# Fitting a nanobody to a probable CcdB toxin

A tryptophan, with its broad ring and hydrogen-bonding NH, sits on a strand of this target, a probable CcdB protein from Betaproteobacteria. The site around it mixes nonpolar side chains with charged ones, and our binder is a nanobody. The structures and binding effects described here are computed, and none has been measured.

Target sequence: MCTLSIPRPGEVVKAWMPETEEVCSPGRKFRPVFVVATDDRNGRTEVLCVYGTSQHIDRIGRGEFVVSCSDLPLEKPTKFSFRKMFWLPLDKTYFTDYEQQVSFGNLPVKYRRMLAFAAKEAGLG

Starting nanobody: EVQLVESGGGLVQPGGSLRLSCTTSTSISSFLITGWYRQAPGKQRELVASIAFNGKKNYADSMKGRFTISRDNARNTVFLEMNNLTTEDTAVYYCNALILLSPGNTEKYWGQGTQVTVSS

Modelled complex:
Amino acid sequence: MCTLSIPRPGEVVKAWMPETEEVCSPGRKFRPVFVVATDDRNGRTEVLCVYGTSQHIDRIGRGEFVVSCSDLPLEKPTKFSFRKMFWLPLDKTYFTDYEQQVSFGNLPVKYRRMLAFAAKEAGLG
Amino acid sequence: EVQLVESGGGLVQPGGSLRLSCTTSTSISSFLITGWYRQAPGKQRELVASIAFNGKKNYADSMKGRFTISRDNARNTVFLEMNNLTTEDTAVYYCNALILLSPGNTEKYWGQGTQVTVSS
Repeated sequence: MCTLSIPRPGEVVKAWMPETEEVCSPGRKFRPVFVVATDDRNGRTEVLCVYGTSQHIDRIGRGEFVVSCSDLPLEKPTKFSFRKMFWLPLDKTYFTDYEQQVSFGNLPVKYRRMLAFAAKEAGLG
Repeated sequence: EVQLVESGGGLVQPGGSLRLSCTTSTSISSFLITGWYRQAPGKQRELVASIAFNGKKNYADSMKGRFTISRDNARNTVFLEMNNLTTEDTAVYYCNALILLSPGNTEKYWGQGTQVTVSS
């Protein structure tokens, strides 16, 4: 009956994102992720998510960018890393907390160049 | 424009092996995911195997243990090694790639396909 909304590319949502790709199960924190793409695989939607953290936002490495909480309704400034991107299945175990999805909305257009630069630094695009 | 060119298809006896190749005109290190689909006559196209930009591999359940996907970034090529083939593997095999044009903007490309026929 209840179906999950499909996150859109460019949106920041919350997910139980693993710390590394070797983990085959949801991560321990329900955290902000930046959505790069979606793809339908044998009738199942997967979402390519970029890892977000509020830690070490003053240290911006290759493939990283920071989003201000004045630009999206994040609780803290959040650093996203294109070097930590994983395809996650669109299901309740990854994308809901107490059966609720969380979206912070689309990243504002002013981030477009910063995103492109960070993606290039990570070997994309 | 990105182009994907499949090769390595053909006729093989049951129990045999084939290696399919998908070569692209651009670096595959920037492709978000590349994979192989197949379509038998009258059936829907189905995923066979995929390999993500970070090397993570996925296989359809029916291909487990028989097929191996890999890539060679220096040669801009993705491979599908198919072993222990049966007549049920007969299909046109398509290479597919999802490419990041810009963050939040992606595009999917398909090759023209290569025929694999498994027959005595």

Numbering runs sequentially along each chain, without an antibody scheme. Initially, the binder's I33 and L98 rest against that tryptophan, W87, and its K108 forms a salt bridge with target D39. Each variant is built on the best design so far, the baseline, and compared with it.

## 1. I33->K/L100->G

Engineered into the starting nanobody, I33->K/L100->G roughly preserves predicted binding. In CDR1, the lysine keeps contact with target W87 and trades packing against R41 for salt bridges to D39 and E46. In CDR3, glycine gives up most of leucine's contact with target L124. Gain and loss may cancel, and the baseline stays.

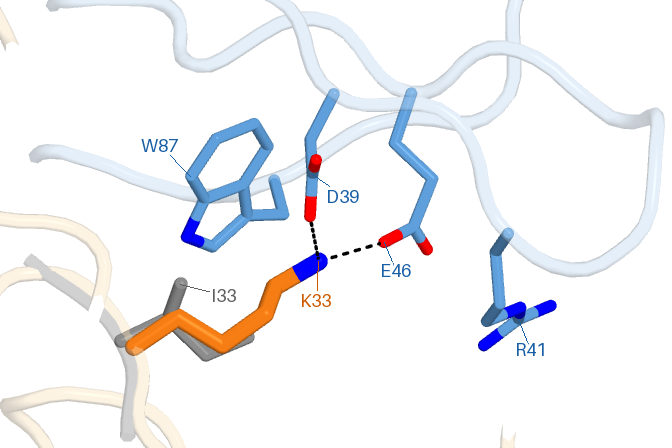
I33->K near target D39, R41, E46 and W87, with the old side chain gray, the new one orange and target residues blue. Dashes in these pictures mark polar contacts in a single prediction; only those that persist from model to model count as bonds in the text.

## 2. L100->W/P103->L

The L100->W/P103->L variant is predicted to bind far more tightly than the baseline. Where leucine reached only target L124, W100 spreads across V36, A119, L124 and G125. Position 103, also in CDR3, moves from target F82, L115 and A116 to P9, G10 and F34. Larger nonpolar side chains plausibly cover this greasy surface better, though the credit cannot be divided. Both substitutions enter the baseline.

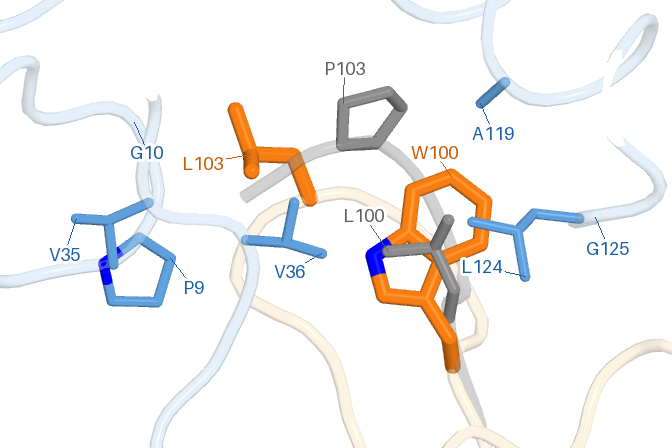
L100->W and P103->L with target P9, G10, V36, A119, L124 and G125.

## 3. K56->I/G104->D

With K56->I/G104->D, modelled binding drops. In CDR2, K56 lay against target E21, a suitable neighbor for a positive charge, while isoleucine only grazes it. Position 104 in CDR3 stays at the fringe near target P9. The pose shifts, and binder N54 loses its hydrogen bond to the target's M85 backbone, so the cause is hard to localize. The pair is dropped.

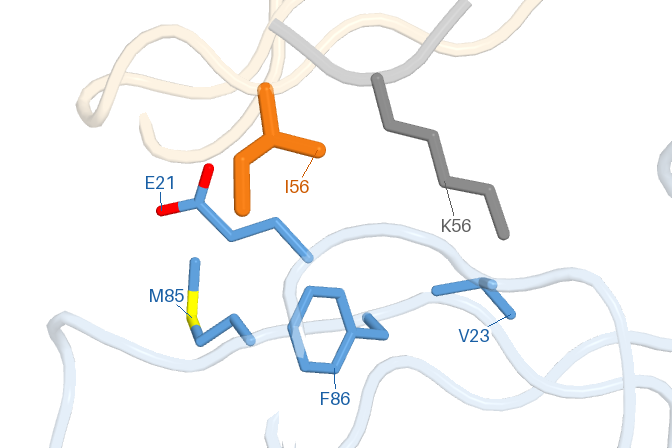
K56->I beside target E21, M85 and F86.

## 4. G104->I/K108->R

Predicted binding deteriorates sharply after G104->I/K108->R. Locally, these CDR3 changes look harmless: isoleucine gains contact with target P9, and arginine keeps the salt bridge to D39. But the pose shifts, separating binder I33 from target R41 and binder L98 from target D39. The added bulk may be hard to accommodate, and the baseline stands.

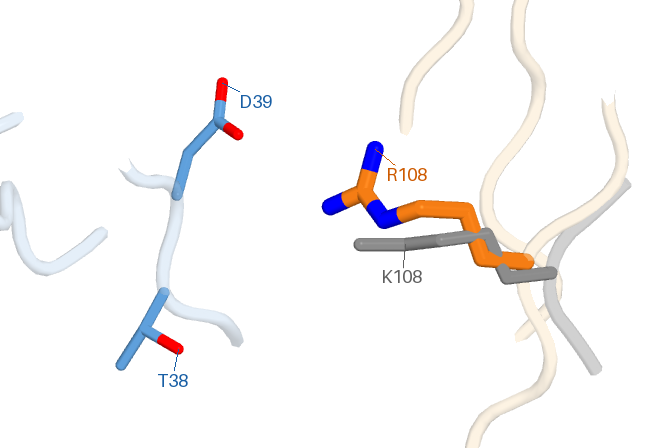
K108->R near target T38 and D39, with the old binder laid onto the new pose.

## 5. I33->N/A52->L/K56->I

For I33->N/A52->L/K56->I, predicted binding goes up. N33 gives up isoleucine's contact with target R41 but hydrogen-bonds to W87 while still lying against it. In CDR2, A52 hardly reached W87, whereas leucine meets both it and target L48, probably filling spare room. I56 now contacts target E21 and F86. All three are carried forward, including the K56->I that appeared in a losing pair in variant 3.

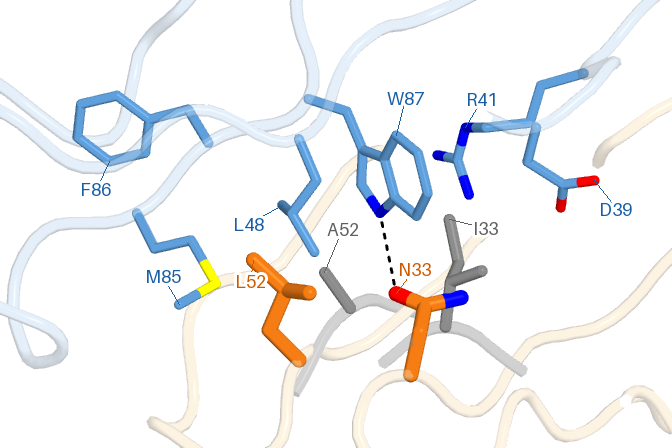
I33->N and A52->L among target R41, L48, M85, F86 and W87.

## 6. L52->A/L103->P

Putting L52->A/L103->P into the baseline greatly loosens predicted binding. Both are reversions to starting residues. Alanine loses target L48 and W87 and only brushes M85. Proline keeps target L115 and picks up R112, but leaves P9, G10 and F34. Giving up nonpolar contact in two places is the likely cost, and both leucines stay.

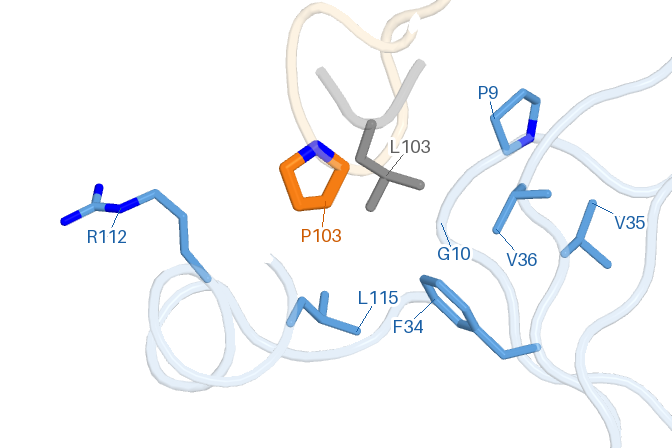
L103->P with target P9, G10, F34, R112 and L115.

## 7. L32->I/F53->I/N58->L

The L32->I/F53->I/N58->L variant is expected to bind less tightly than the baseline. F53 in CDR2 spans target M85, A122, G123 and L124, and isoleucine retains only L124. In CDR1, I32 exchanges target V36 for M85, while position 58 stays marginal to target R41. Losing the broad aromatic ring seems the clearest cost, though it is not tested alone. Nothing is kept.

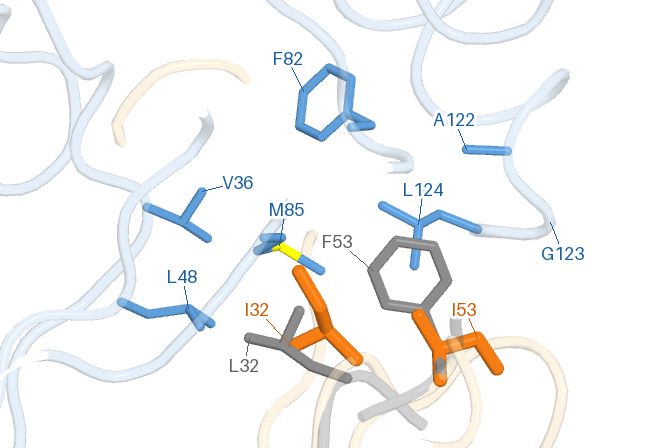
L32->I and F53->I with target V36, L48, M85, A122, G123 and L124.

## 8. L52->I/L103->Q

Under L52->I/L103->Q, binding falls in the model. I52 retains target L48 and W87 and adds M85, although binder L32 loses L48. Q103 hydrogen-bonds to the target's L107 backbone and keeps L115, but abandons P9, G10 and F34. The polar bond may not repay the lost packing. The baseline is unchanged.

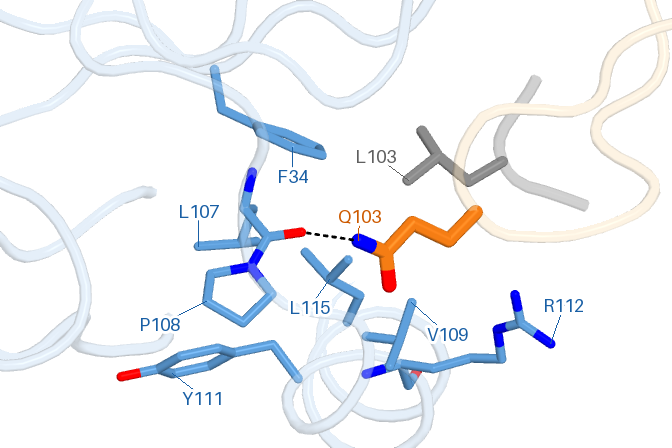
L103->Q near target F34, L107, R112 and L115.

## 9. N54->F/W100->I

Computed binding is far poorer after N54->F/W100->I, and the complex cannot be placed reliably. In the baseline, N54 in CDR2 hydrogen-bonds to the target's R83 backbone, and W100 covers target V36 and L124. Phenylalanine's side chain cannot make that bond, and isoleucine offers less surface than tryptophan. Either could matter, and both are discarded.

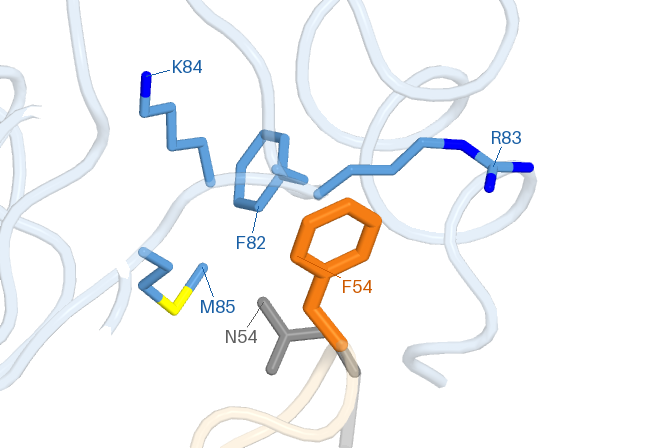
N54->F near target F82, R83 and M85, with the variant laid onto the earlier design's pose.

## 10. F53->Y/N54->Q/L103->Y

For F53->Y/N54->Q/L103->Y, predicted binding goes down steeply. Y53 keeps phenylalanine's contacts and hydrogen-bonds to the target's F82 backbone. Y103 lies along target G10, F34, L107, R112 and L115 and bonds to the L107 backbone. The longer Q54, however, loses the bond to target R83. Burying hydroxyls may carry a cost, but the contacts alone do not explain so large a drop. The baseline holds.

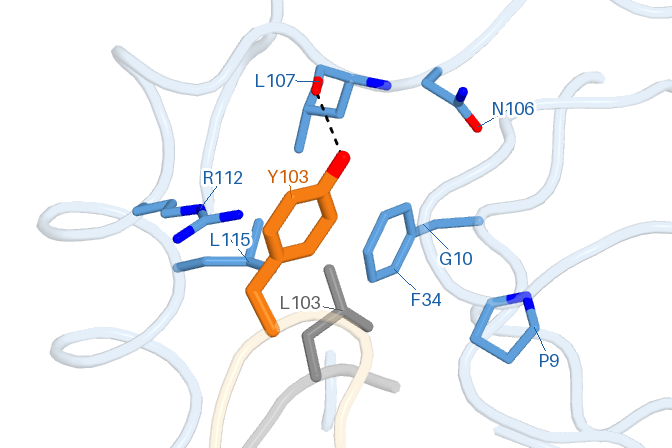
L103->Y among target G10, F34, L107, R112 and L115.

## 11. N33->V/L52->A

Introducing N33->V/L52->A weakens predicted binding by a wide margin. Valine still touches target W87 but cannot hydrogen-bond to it, and alanine again falls short of L48 and W87. Binder N54 also loses its bond to target R83. Both substitutions loosen the hold on the same tryptophan, which probably accounts for much of the loss. Neither is retained.

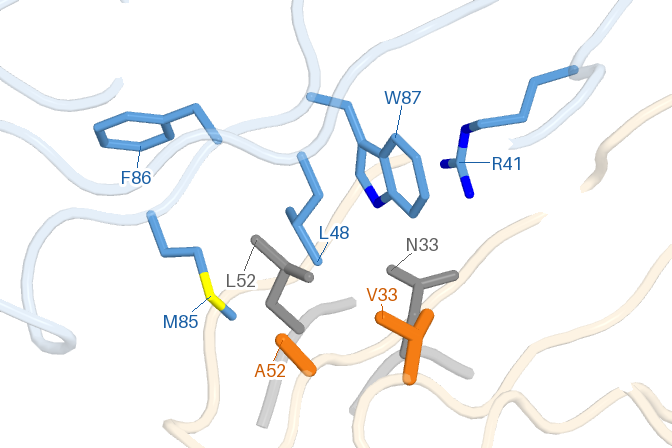
N33->V and L52->A around target L48, M85 and W87.

## 12. L32->R/F53->M/W100->I

The L32->R/F53->M/W100->I variant is predicted to bind far less tightly, with no dependable binding geometry. Arginine puts a charge where leucine met the target's nonpolar V36, L48 and L124. The other substitutions remove the aromatic rings that also bordered L124. Disturbing so much of one hydrophobic patch could explain the result, and the baseline remains.

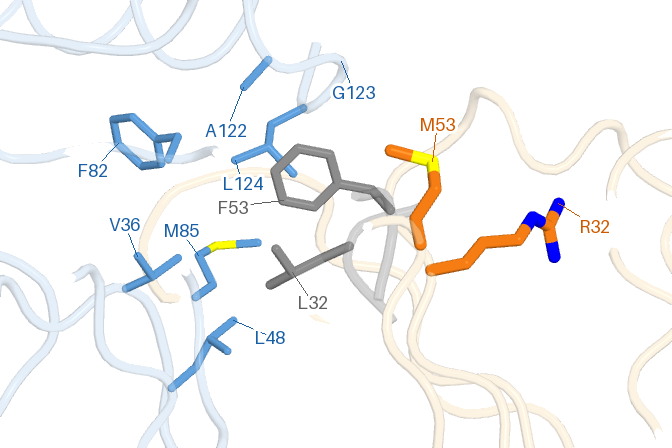
L32->R and F53->M with target V36, L48, M85, A122 and L124.

## 13. S50->A/L52->V/I56->V

With S50->A/L52->V/I56->V, modelled binding declines. Each substitution trims a side chain in CDR2. Alanine lacks the hydroxyl that bonded to target R41, and V52 reaches target L48 but no longer W87. V56 keeps target E21 and F86, making the first two changes the likelier causes. The set is dropped.

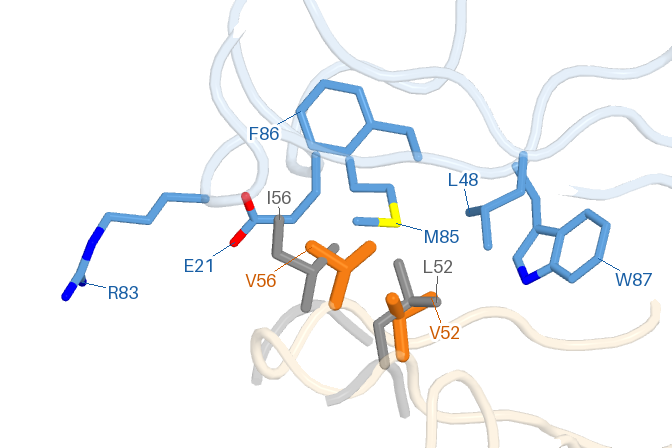
L52->V and I56->V near target E21, L48, F86 and W87.

## 14. N33->T/L98->I

Predicted binding worsens after N33->T/L98->I. Threonine preserves the hydrogen bond to target W87 but loses asparagine's packing against it. In CDR3, I98 keeps W87 and adds target D39, while binder N54 loses its bond to target R83. A hydrogen bond at position 33 may be insufficient without the accompanying fit. The baseline stays.

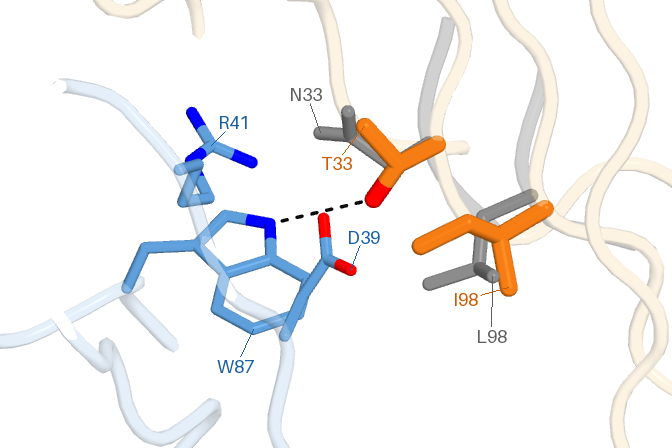
N33->T and L98->I beside target D39, R41 and W87.

## 15. F31->L/G104->D

For F31->L/G104->D, predicted binding rises. Position 31 in CDR1 only skims target L124 before and after, and D104 stays peripheral to target P9 and G10. Elsewhere, binder L32 gains target M85, L52 gains F86, and framework Y37 hydrogen-bonds to D39, while other contacts, including N54's bond to R83, disappear.

The effect may be indirect, through loop shape, since the substituted residues' own contacts do not explain it. G104->D also appeared in the weaker variant 3, so it cannot be called helpful by itself. Both substitutions join the baseline.

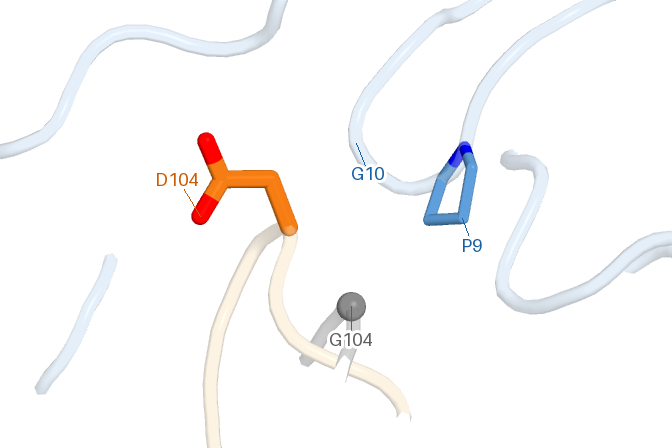
G104->D near target P9 and G10.

## 16. S30->I/W100->S

Built into the new baseline, S30->I/W100->S sharply loosens predicted binding and leaves the pose uncertain. S30 in CDR1 rested against the target's terminal G125, where isoleucine may be too bulky. W100 now covers target V36, F82, L115, A116, A119 and L124, a surface that serine is far too small to span. Both are discarded.

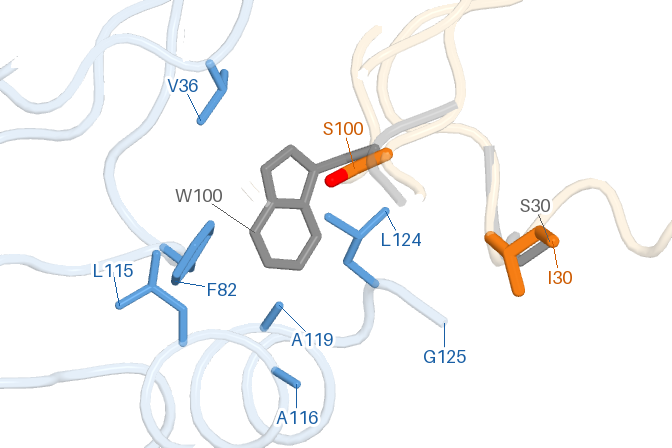
S30->I and W100->S with target V36, F82, A119, L124 and G125, the variant laid onto the earlier design's pose.

## 17. L31->V/I56->H/T106->M

The L31->V/I56->H/T106->M variant is expected to bind less tightly than the baseline. V31 stays peripheral, and H56 adds a bond to the target's E21 backbone and contact with F86. In CDR3, methionine trades threonine's bond to the target's V36 backbone for packing against P9, V36 and A37. Binder Y37 also loses its bond to target D39. These polar losses may outweigh the gains, and the baseline stands.

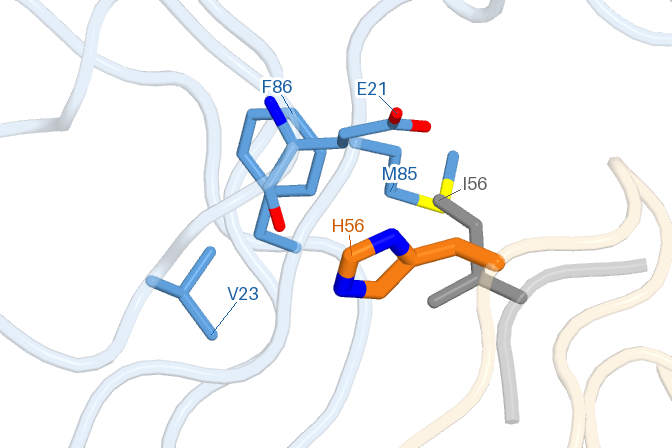
I56->H beside target E21, M85 and F86.

## What this target wants

The best design is variant 15, which carries F31->L/I33->N/A52->L/K56->I/L100->W/P103->L/G104->D. It is predicted to bind far better than the starting nanobody, with a confidently modelled interface.

Final sequence: EVQLVESGGGLVQPGGSLRLSCTTSTSISSLLNTGWYRQAPGKQRELVASILFNGIKNYADSMKGRFTISRDNARNTVFLEMNNLTTEDTAVYYCNALIWLSLDNTEKYWGQGTQVTVSS

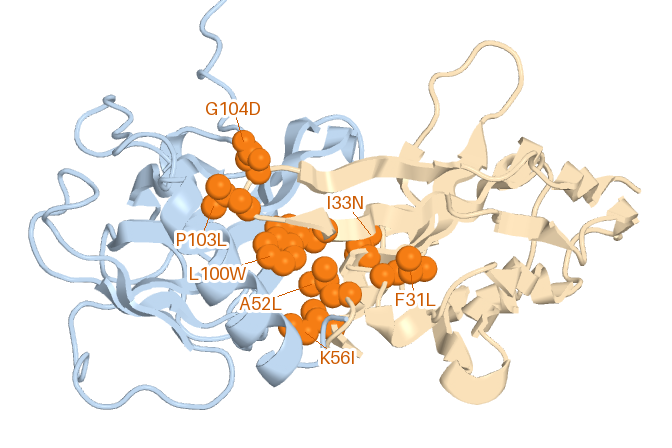
The final complex, with the target pale blue, the binder pale orange and side chains that differ from the start as orange spheres.

Because substitutions always came in groups, preferences at single positions are inferences. The predictions favor broad nonpolar coverage around target L124, supplied by the binder's L32, F53 and W100. Every variant that removes W100 loses a reliable pose. At target W87, they favor leucines at binder positions 52 and 98, plus an asparagine at 33 that both packs and hydrogen-bonds. Leucine also fares best at 103, although its partners vary, ending as target L107 and V109.

Around this core, the favored design keeps polar links: binder Y37 and K108 to target D39, S50 to R41, and N54 and T106 to the target's backbone at M85 and V36. The predictions argue against shrinking positions 52, 53 or 100, putting a charge into the nonpolar patch at 32, enlarging N54, or exchanging L103's packing for a hydrogen bond.